# Reading a nanobody interface on a Nonomuraea secreted protein

The surface covered by this nanobody is a patch of strands and loops, with exposed aromatic and aliphatic side chains among polar groups. It belongs to a secreted protein from Nonomuraea, of which the sequence below may be one domain. All structures and outcomes here come from a computational model and, however plausible, have not been checked by experiment.

Target sequence: MQTTWRRIQAGAAAVGAAAAITFGVPAEAQAAVGWLHFSGHDSVLDPPKGCHRMWAPEMTVVNNTDATVSFYGDVECFTNATAIIHSGKQGPVRKLTQSYLVWR

Starting nanobody: EVQLVESGGGLVQPGGSLRLSCAASGYTSSLEKMGWYRQAPGKGREFVAAILTGGDAWYADSVKGRFTISRDNSKNTVYLQMNSLRAEDTAVYYCAAKRAVDLDTTYWGQGTQVTVSS

The predicted pose of the binder on its target:
């Protein structure tokens, strides 16, 4: 007769809501919520905040996330900004993109 | 209208550590992105590290694992902890800042010299 300890682990998994606080990253390390679409490239669900590398000559971007996304000709998301696509907006990025920043 | 002042540069042996500071003054609200660039003799200015107001940070590949950027928003100050320094880290280190909504303007400090030599 097998007494399964999985039911006890399921209870421990329910306590994992408190452990989700333990696993919770600082608020600034959290992802944006929603879809980020790039013409000619795979879409990204819930993109992490911060700097992401990509290579795209020109594209249309649809920002269905709750964050602002900025686009850069450099690889470091800093001096060579080329476009900003705000939350809920879409538009062209008409120059080479080598990085994009997900932030606010 | 924004001034950036670096400090903490100096001479250090290979394998050593330094901590750079950059204090921002003037109209500093909305300086969302702060960071560090460096320029070695005879080379162009290269990216080192950047950090957002929220604490998200990123680094040049050449410094990952050795350098750590941090910021104290209450002091409008950004820091660069440089560990395991190498001769190729020798450069003038420049603080940089950008406002959240300004695509064009980057504010620059005057630079601080870091020299890694035995």
């Amino acid at each position: 007769m097998q007494t399964t300890w999985r039911r006890i682990q399921a209870g421990a998994a329910a306590v994992g809501a408190a452990a989700a606080i333990t696993f919770g990253v600082p608020a600034e390390a959290q992802a944006a919520v929603g879809w980020l679409h790039f013409s000619g490239h795979d879409s990204v669900l819930d993109p992490p905040k911060g700097c992401h590398r990509m290579w795209a000559p020109e594209m249309t971007v649809v920002n269905n996330t709750d964050a602002t996304v900025s686009f850069y000709g450099d690889v470091e998301c800093f001096t060579n900004a080329t476009a900003i696509i705000h939350s809920g907006k879409q538009g062209p990025v008409r120059k080479l993109t080598q990085s994009y920043l997900v932030w606010r | 209208e924004v001034q950036l002042v670096e400090s903490g540069g100096g001479l250090v042996q290979p394998g050593g550590s330094l901590r750079l500071s950059c204090a921002a003054s003037g109209y500093t609200s909305s300086l969302e992105k702060m960071g560090w660039y460096r320029q070695a003799p005879g080379k162009g200015r290269e990216f080192v590290a950047a950090i957002l107001t929220g604490g998200d940070a990123w680094y040049a590949d050449s410094v990952k694992g050795r350098f750590t950027i941090s910021r104290d928003n209450s002091k409008n100050t950004v820091y660069l902890q440089m560990n395991s320094l190498r001769a190729e880290d020798t450069a003038v280190y420049y603080c940089a800042a950008k406002r959240a909504v300004d695509l064009d303007t980057t504010y620059w400090g005057q630079g601080t010299q870091v020299t890694v030599s035995s």

Numbering runs sequentially along each chain and follows no antibody scheme. Each trial makes substitutions in the binder and is compared with the parent sequence, the best design up to that point. Because the substitutions come in pairs, an outcome belongs to both together.

## K33M and V101W

What follows from K33M in CDR1 and V101W in CDR3? The variant is predicted to bind better and becomes the parent sequence.

Binder Lys33 hydrogen-bonds to target Tyr72 and the backbone of Cys77 and Phe78, and rests against Phe78. Methionine gives up those bonds but lies against Phe78 and Leu101. Binder Val101 has no lasting contact, whereas tryptophan reaches target His86 and Trp103. The added nonpolar contact plausibly outweighs the lost bonds.

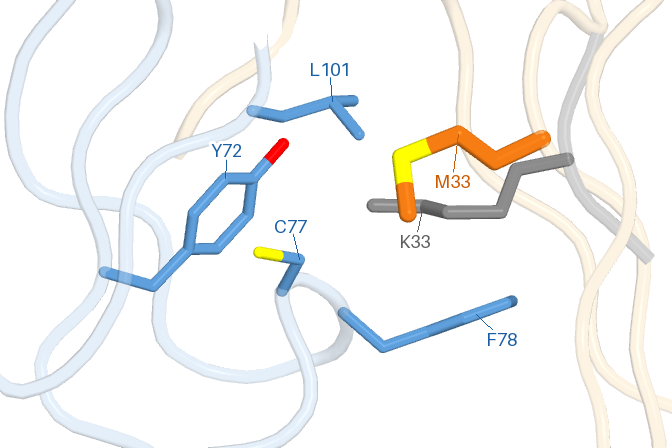
K33M, with the old side chain gray, the new one orange, and target Tyr72, Cys77, Phe78 and Leu101 blue. Throughout, dashed lines are the polar contacts of just the one model drawn; the text counts only contacts that most of the models share.

## G35Y and L52Y

How does the binder respond to G35Y in CDR1 and L52Y in CDR2? Predicted affinity falls sharply, and the parent sequence stays.

In the parent, binder Gly35 grazes target Phe78, and binder Leu52 lies against target Leu101. The model cannot place the variant reliably, so crowding by the new rings is only an inference.

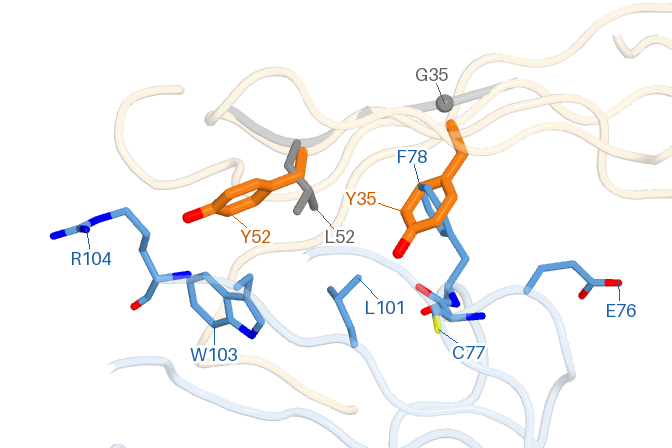
L52Y and G35Y overlaid on the parent's pose, near target Phe78, Leu101 and Trp103.

## A96D and L103N

What do A96D and L103N, both in CDR3, do? They are predicted to weaken binding greatly and are discarded.

Binder Ala96 touches target Phe78, while binder Leu103 lies along the target from Ala81 to Ile84. The variant has no dependable docking position. Burying a charge or an amide against largely nonpolar surfaces would probably cost favorable interactions with water.

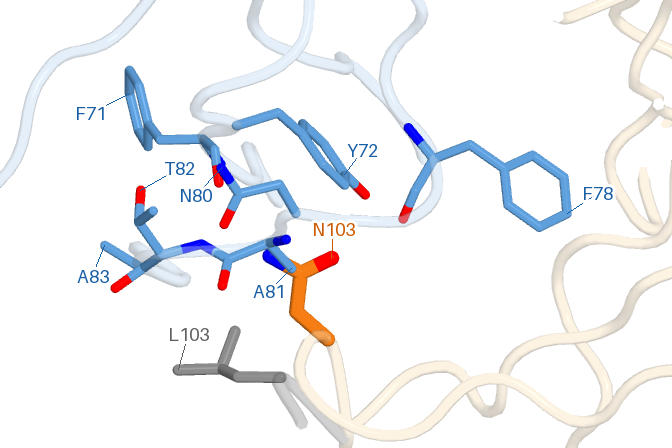
L103N overlaid on the parent's pose, beside target Ala81, Thr82 and Ala83.

## D56T and T106N

Where do D56T in CDR2 and T106N in CDR3 leave the design? It outperforms the parent sequence in silico, and both substitutions carry forward.

Binder Thr106 only brushes target Phe78 and Thr79. Asparagine settles against Thr79 and hydrogen-bonds to its backbone, a likely source of the gain. Position 56 remains peripheral: aspartate skims target Lys49, and threonine skims Lys49 and Gly50.

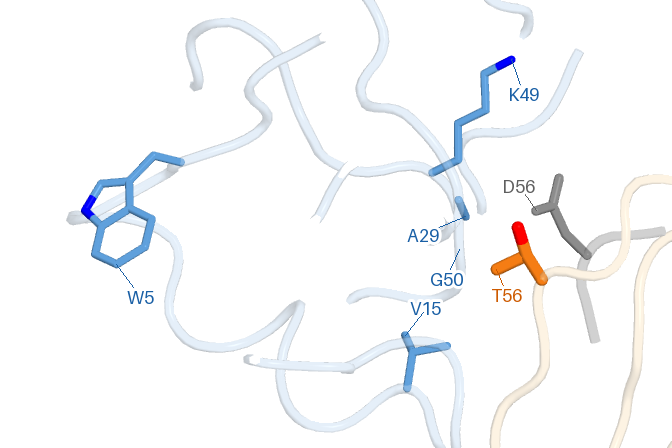
D56T near target Lys49 and Gly50.

## E32S and A97I

How does E32S in CDR1 fare with A97I in CDR3? The pair scores far below the parent sequence and is dropped.

Binder Glu32 leans on target Trp103, which the shorter serine scarcely reaches. At binder position 97, alanine's faint contact with target Phe78 disappears with isoleucine. The whole binder shifts, losing a hydrogen bond from its Tyr37 to target Glu76 and contacts with target Leu101 and Thr82. New interactions, including a salt bridge from binder Asp61 to target Arg53, apparently fail to compensate.

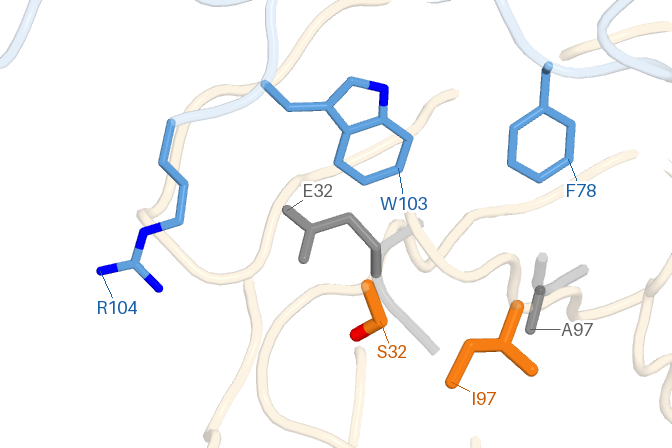
E32S and A97I with target Phe78, Trp103 and Arg104.

## Y59N and A96P

What comes of Y59N in CDR2 and A96P in CDR3? This variant is predicted to bind worse, so the parent sequence is kept.

Binder position 59 makes no persistent target contact with either side chain, and Pro96 touches target Phe78 as alanine does. Binder Met33 does lose target Leu101. The contacts explain little, though proline may strain the backbone at the base of CDR3.

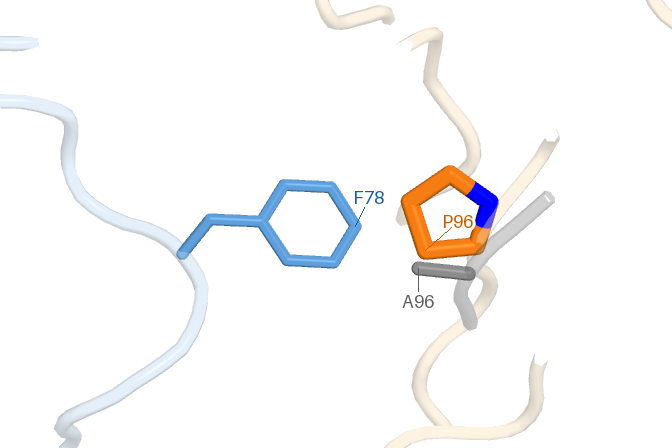
A96P beside target Phe78.

## M33K and G54D

What is the effect of M33K in CDR1 with G54D in CDR2? Predicted affinity rises, making this the new parent sequence.

The returning binder Lys33 gives up methionine's contact with target Leu101, keeps Phe78, and restores the hydrogen bonds to Tyr72 and the backbone of Cys77 and Phe78. Binder Gly54 has no stable contact, while aspartate just reaches target Lys49, whose charge it complements. The result suggests that tryptophan drove the first trial's gain, although neither trial isolates a substitution.

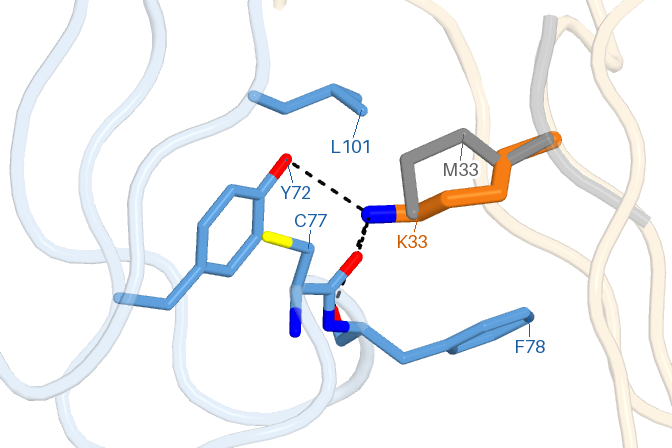
M33K with target Tyr72, Cys77, Phe78 and Leu101.

## A50L and L103Y

What happens with A50L in CDR2 and L103Y in CDR3? The variant underperforms badly in silico and is set aside.

In the parent, binder Ala50 meets target Phe78, and binder Leu103 fits along target Ala81 to Ile84. No trustworthy bound arrangement emerges for the variant. Both replacements add bulk where contact already exists, so either could be too large.

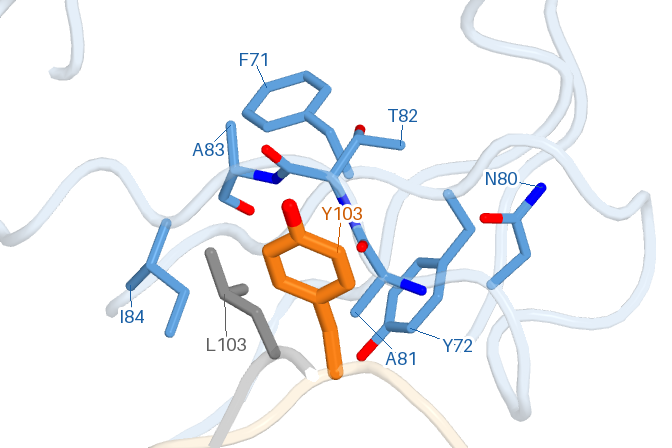
L103Y overlaid on the parent's pose, by target Ala81, Thr82, Ala83 and Ile84.

## G35N and N106H

How do G35N in CDR1 and N106H in CDR3 compare with the parent sequence? They are predicted to bind much worse and are not retained.

Binder Asn35, like glycine, only grazes target Phe78. Binder His106 loses asparagine's hold on target Thr79 and merely brushes Phe78 and Asn80. The binder moves, and its Lys33 loses both the Tyr72 hydrogen bond and its grip on Phe78. Fresh contacts from binder Phe47 to target Phe78 and binder Leu103 to target Trp103 seem a poor exchange.

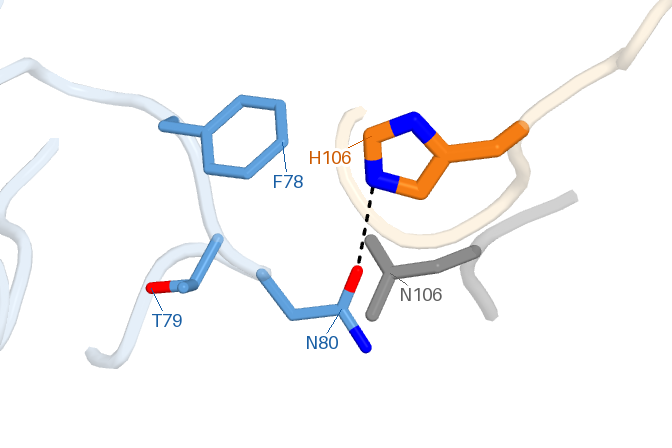
N106H near target Phe78, Thr79 and Asn80.

## K33T and L103G

What results from K33T in CDR1 and L103G in CDR3? Predicted affinity drops steeply, leaving the parent sequence in place.

Binder Thr33 still touches target Phe78 but makes none of lysine's hydrogen bonds, presumably being too short. Binder Gly103 keeps only a trace of contact with target Ala81 from the stretch that leucine covers. Nearby, binder Trp101 loses target Thr68, Ile84 and His86, hinting that leucine also helps hold CDR3 in position.

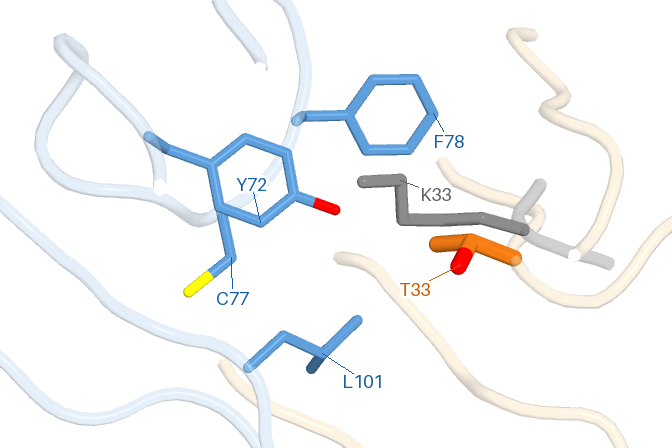
K33T with target Tyr72, Cys77, Phe78 and Leu101.

## L52I and N106T

How does the design take L52I in CDR2 and N106T in CDR3? It scores well below the parent sequence, by a large margin, and neither substitution is kept.

Binder Ile52, branched closer to the backbone than leucine, only skims target Leu101 and Trp103. Binder Thr106 gives up the hydrogen bond to the backbone of target Thr79. Binder Lys98 gains target Phe78, but binder Leu103 loses target Thr82. Shape appears to matter even among similarly sized side chains.

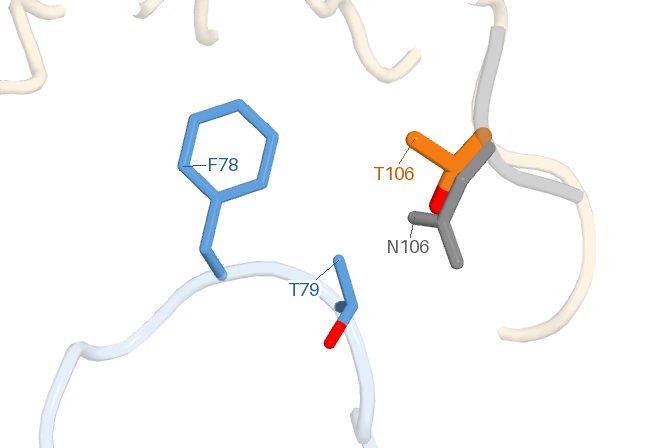
N106T beside target Phe78 and Thr79.

## A100K and N106F

What do A100K and N106F bring to CDR3? Together they are predicted to weaken binding severely, so the parent sequence stands.

Binder Lys100 touches target Trp103 as alanine does. Binder Phe106 meets target Phe78, but its ring cannot make asparagine's hydrogen bond to Thr79. Binder Lys33 also loses its bond to the Phe78 backbone, and binder Tyr37 and Leu103 lose target Thr79 and Thr82, respectively. The salt bridge from binder Asp61 to target Arg53 reappears without rescuing the design.

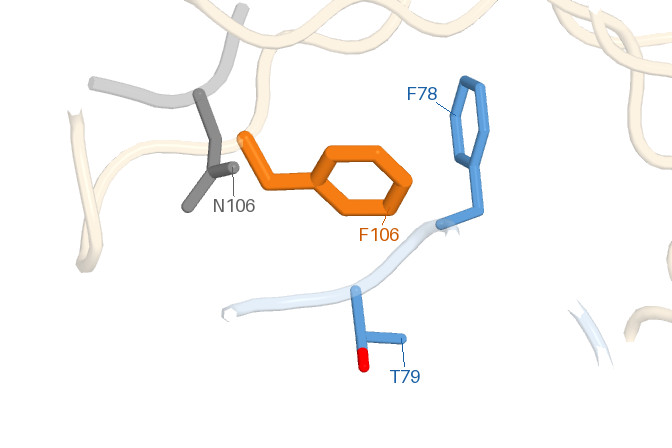
N106F beside target Phe78 and Thr79.

## A96R and N106S

What is the outcome of A96R and N106S, both in CDR3? The variant underperforms heavily in silico and goes no further.

Binder Arg96 keeps alanine's contact with target Phe78, but binder Ser106 lets go of Thr79 and finds no lasting partner. Binder Lys33 loses its bond to the Phe78 backbone, binder Tyr37 loses Thr79, and binder Trp101 loses Thr68. New polar links to target Arg53 and Asn80 seem worth less than those they replace.

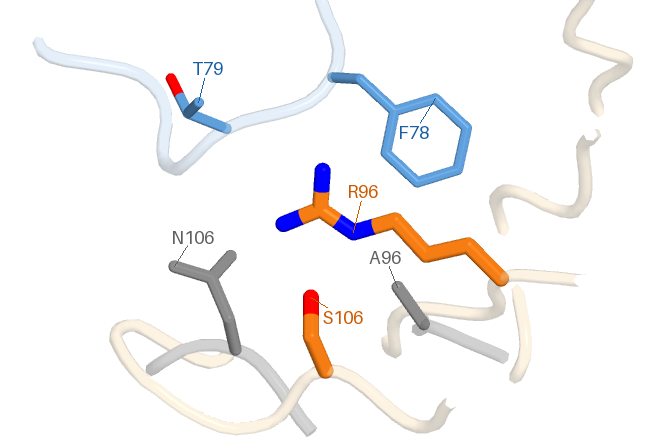
A96R and N106S with target Phe78 and Thr79.

## K33V and G35L

How do K33V and G35L, close together in CDR1, turn out? Binding is predicted to be far weaker, and the parent sequence is unchanged.

The variant's placement is too uncertain to read contacts from. Valine's side chain cannot supply the hydrogen bonds that binder Lys33 makes around target Phe78, and leucine may crowd that ring where binder Gly35 leaves room.

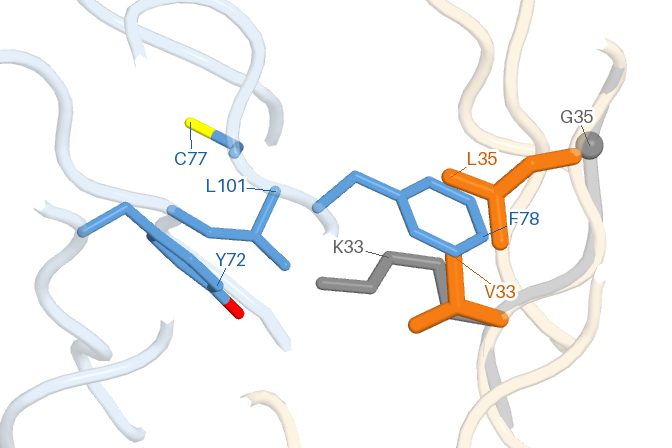
K33V and G35L overlaid on the parent's pose, near target Tyr72, Cys77 and Phe78.

## L52R and D54E

What follows from L52R and D54E in CDR2? The pair scores far below the parent sequence and is rejected.

The model settles on no reliable complex. Arginine would put a long, charged side chain where binder Leu52 meets target Leu101. That seems a likelier problem than lengthening binder Asp54, which only skims target Lys49.

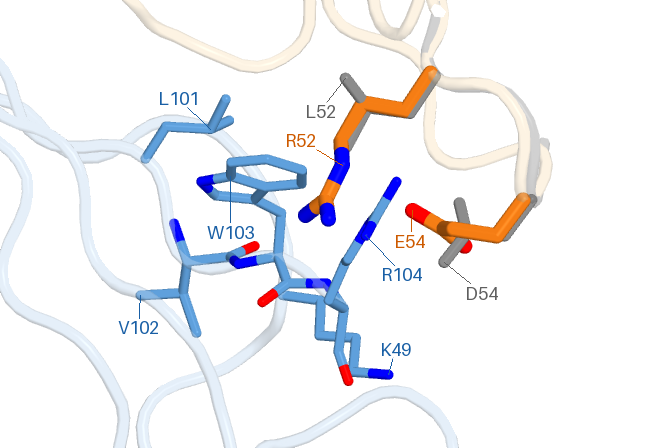
L52R and D54E overlaid on the parent's pose, near target Lys49, Leu101 and Trp103.

## A50F and W101N

What happens with A50F in CDR2 and W101N in CDR3? Predicted affinity falls a long way, and the parent sequence is retained.

In the parent, binder Trp101 spreads across target Thr68, Ile84, His86, Trp103 and Arg104, an area too broad for asparagine. Phenylalanine may also overfill the space where binder Ala50 meets target Phe78. Both ideas remain tentative, since the variant cannot be docked with confidence.

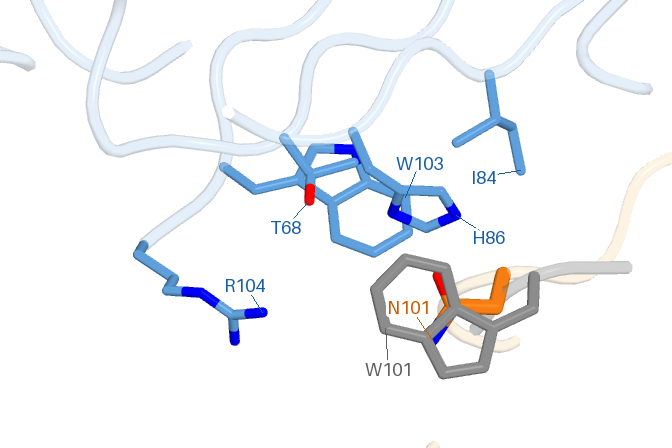
W101N overlaid on the parent's pose, with target Thr68, Ile84, His86, Trp103 and Arg104.

## What this target wants from a binder

The best design carries G54D, D56T, V101W and T106N, with Lys33 restored. It is predicted to bind far better than the starting nanobody, through a confidently modelled interface.

Best design: EVQLVESGGGLVQPGGSLRLSCAASGYTSSLEKMGWYRQAPGKGREFVAAILTDGTAWYADSVKGRFTISRDNSKNTVYLQMNSLRAEDTAVYYCAAKRAWDLDTNYWGQGTQVTVSS

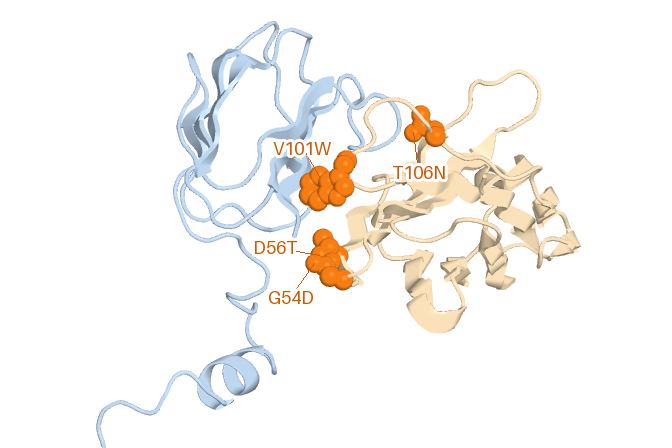
The whole final complex, with the target pale blue, the binder pale orange and side chains that differ from the start as orange spheres.

The predictions favor a close fit around target Phe78. Binder Ala50 and Ala96 touch the ring, Gly35 leaves it room, and Lys33 hydrogen-bonds to the neighboring backbone and Tyr72. Binder Asn106 bonds to the backbone of target Thr79, with framework Tyr37 and Trp108 resting against the same residue.

Around this center, they favor a broad aromatic at binder position 101, spanning target Ile84, His86 and Trp103, and leucine at binder position 103, along target Ala81 to Ile84. Binder Leu52 and Trp58 cover target Leu101, and binder Glu32 lies against target Trp103 while forming a salt bridge to Arg104. Binder Asp54 and Thr56 are peripheral, with uncertain individual value.

With the caution that every substitution had a partner, the predictions argue against enlarging binder positions 35, 50 and 96, shortening Lys33, Glu32 or Trp101, and replacing Leu52, Leu103 or Asn106. They favor keeping the fit and hydrogen bonds around target Phe78 and Thr79 over gaining polar contacts elsewhere.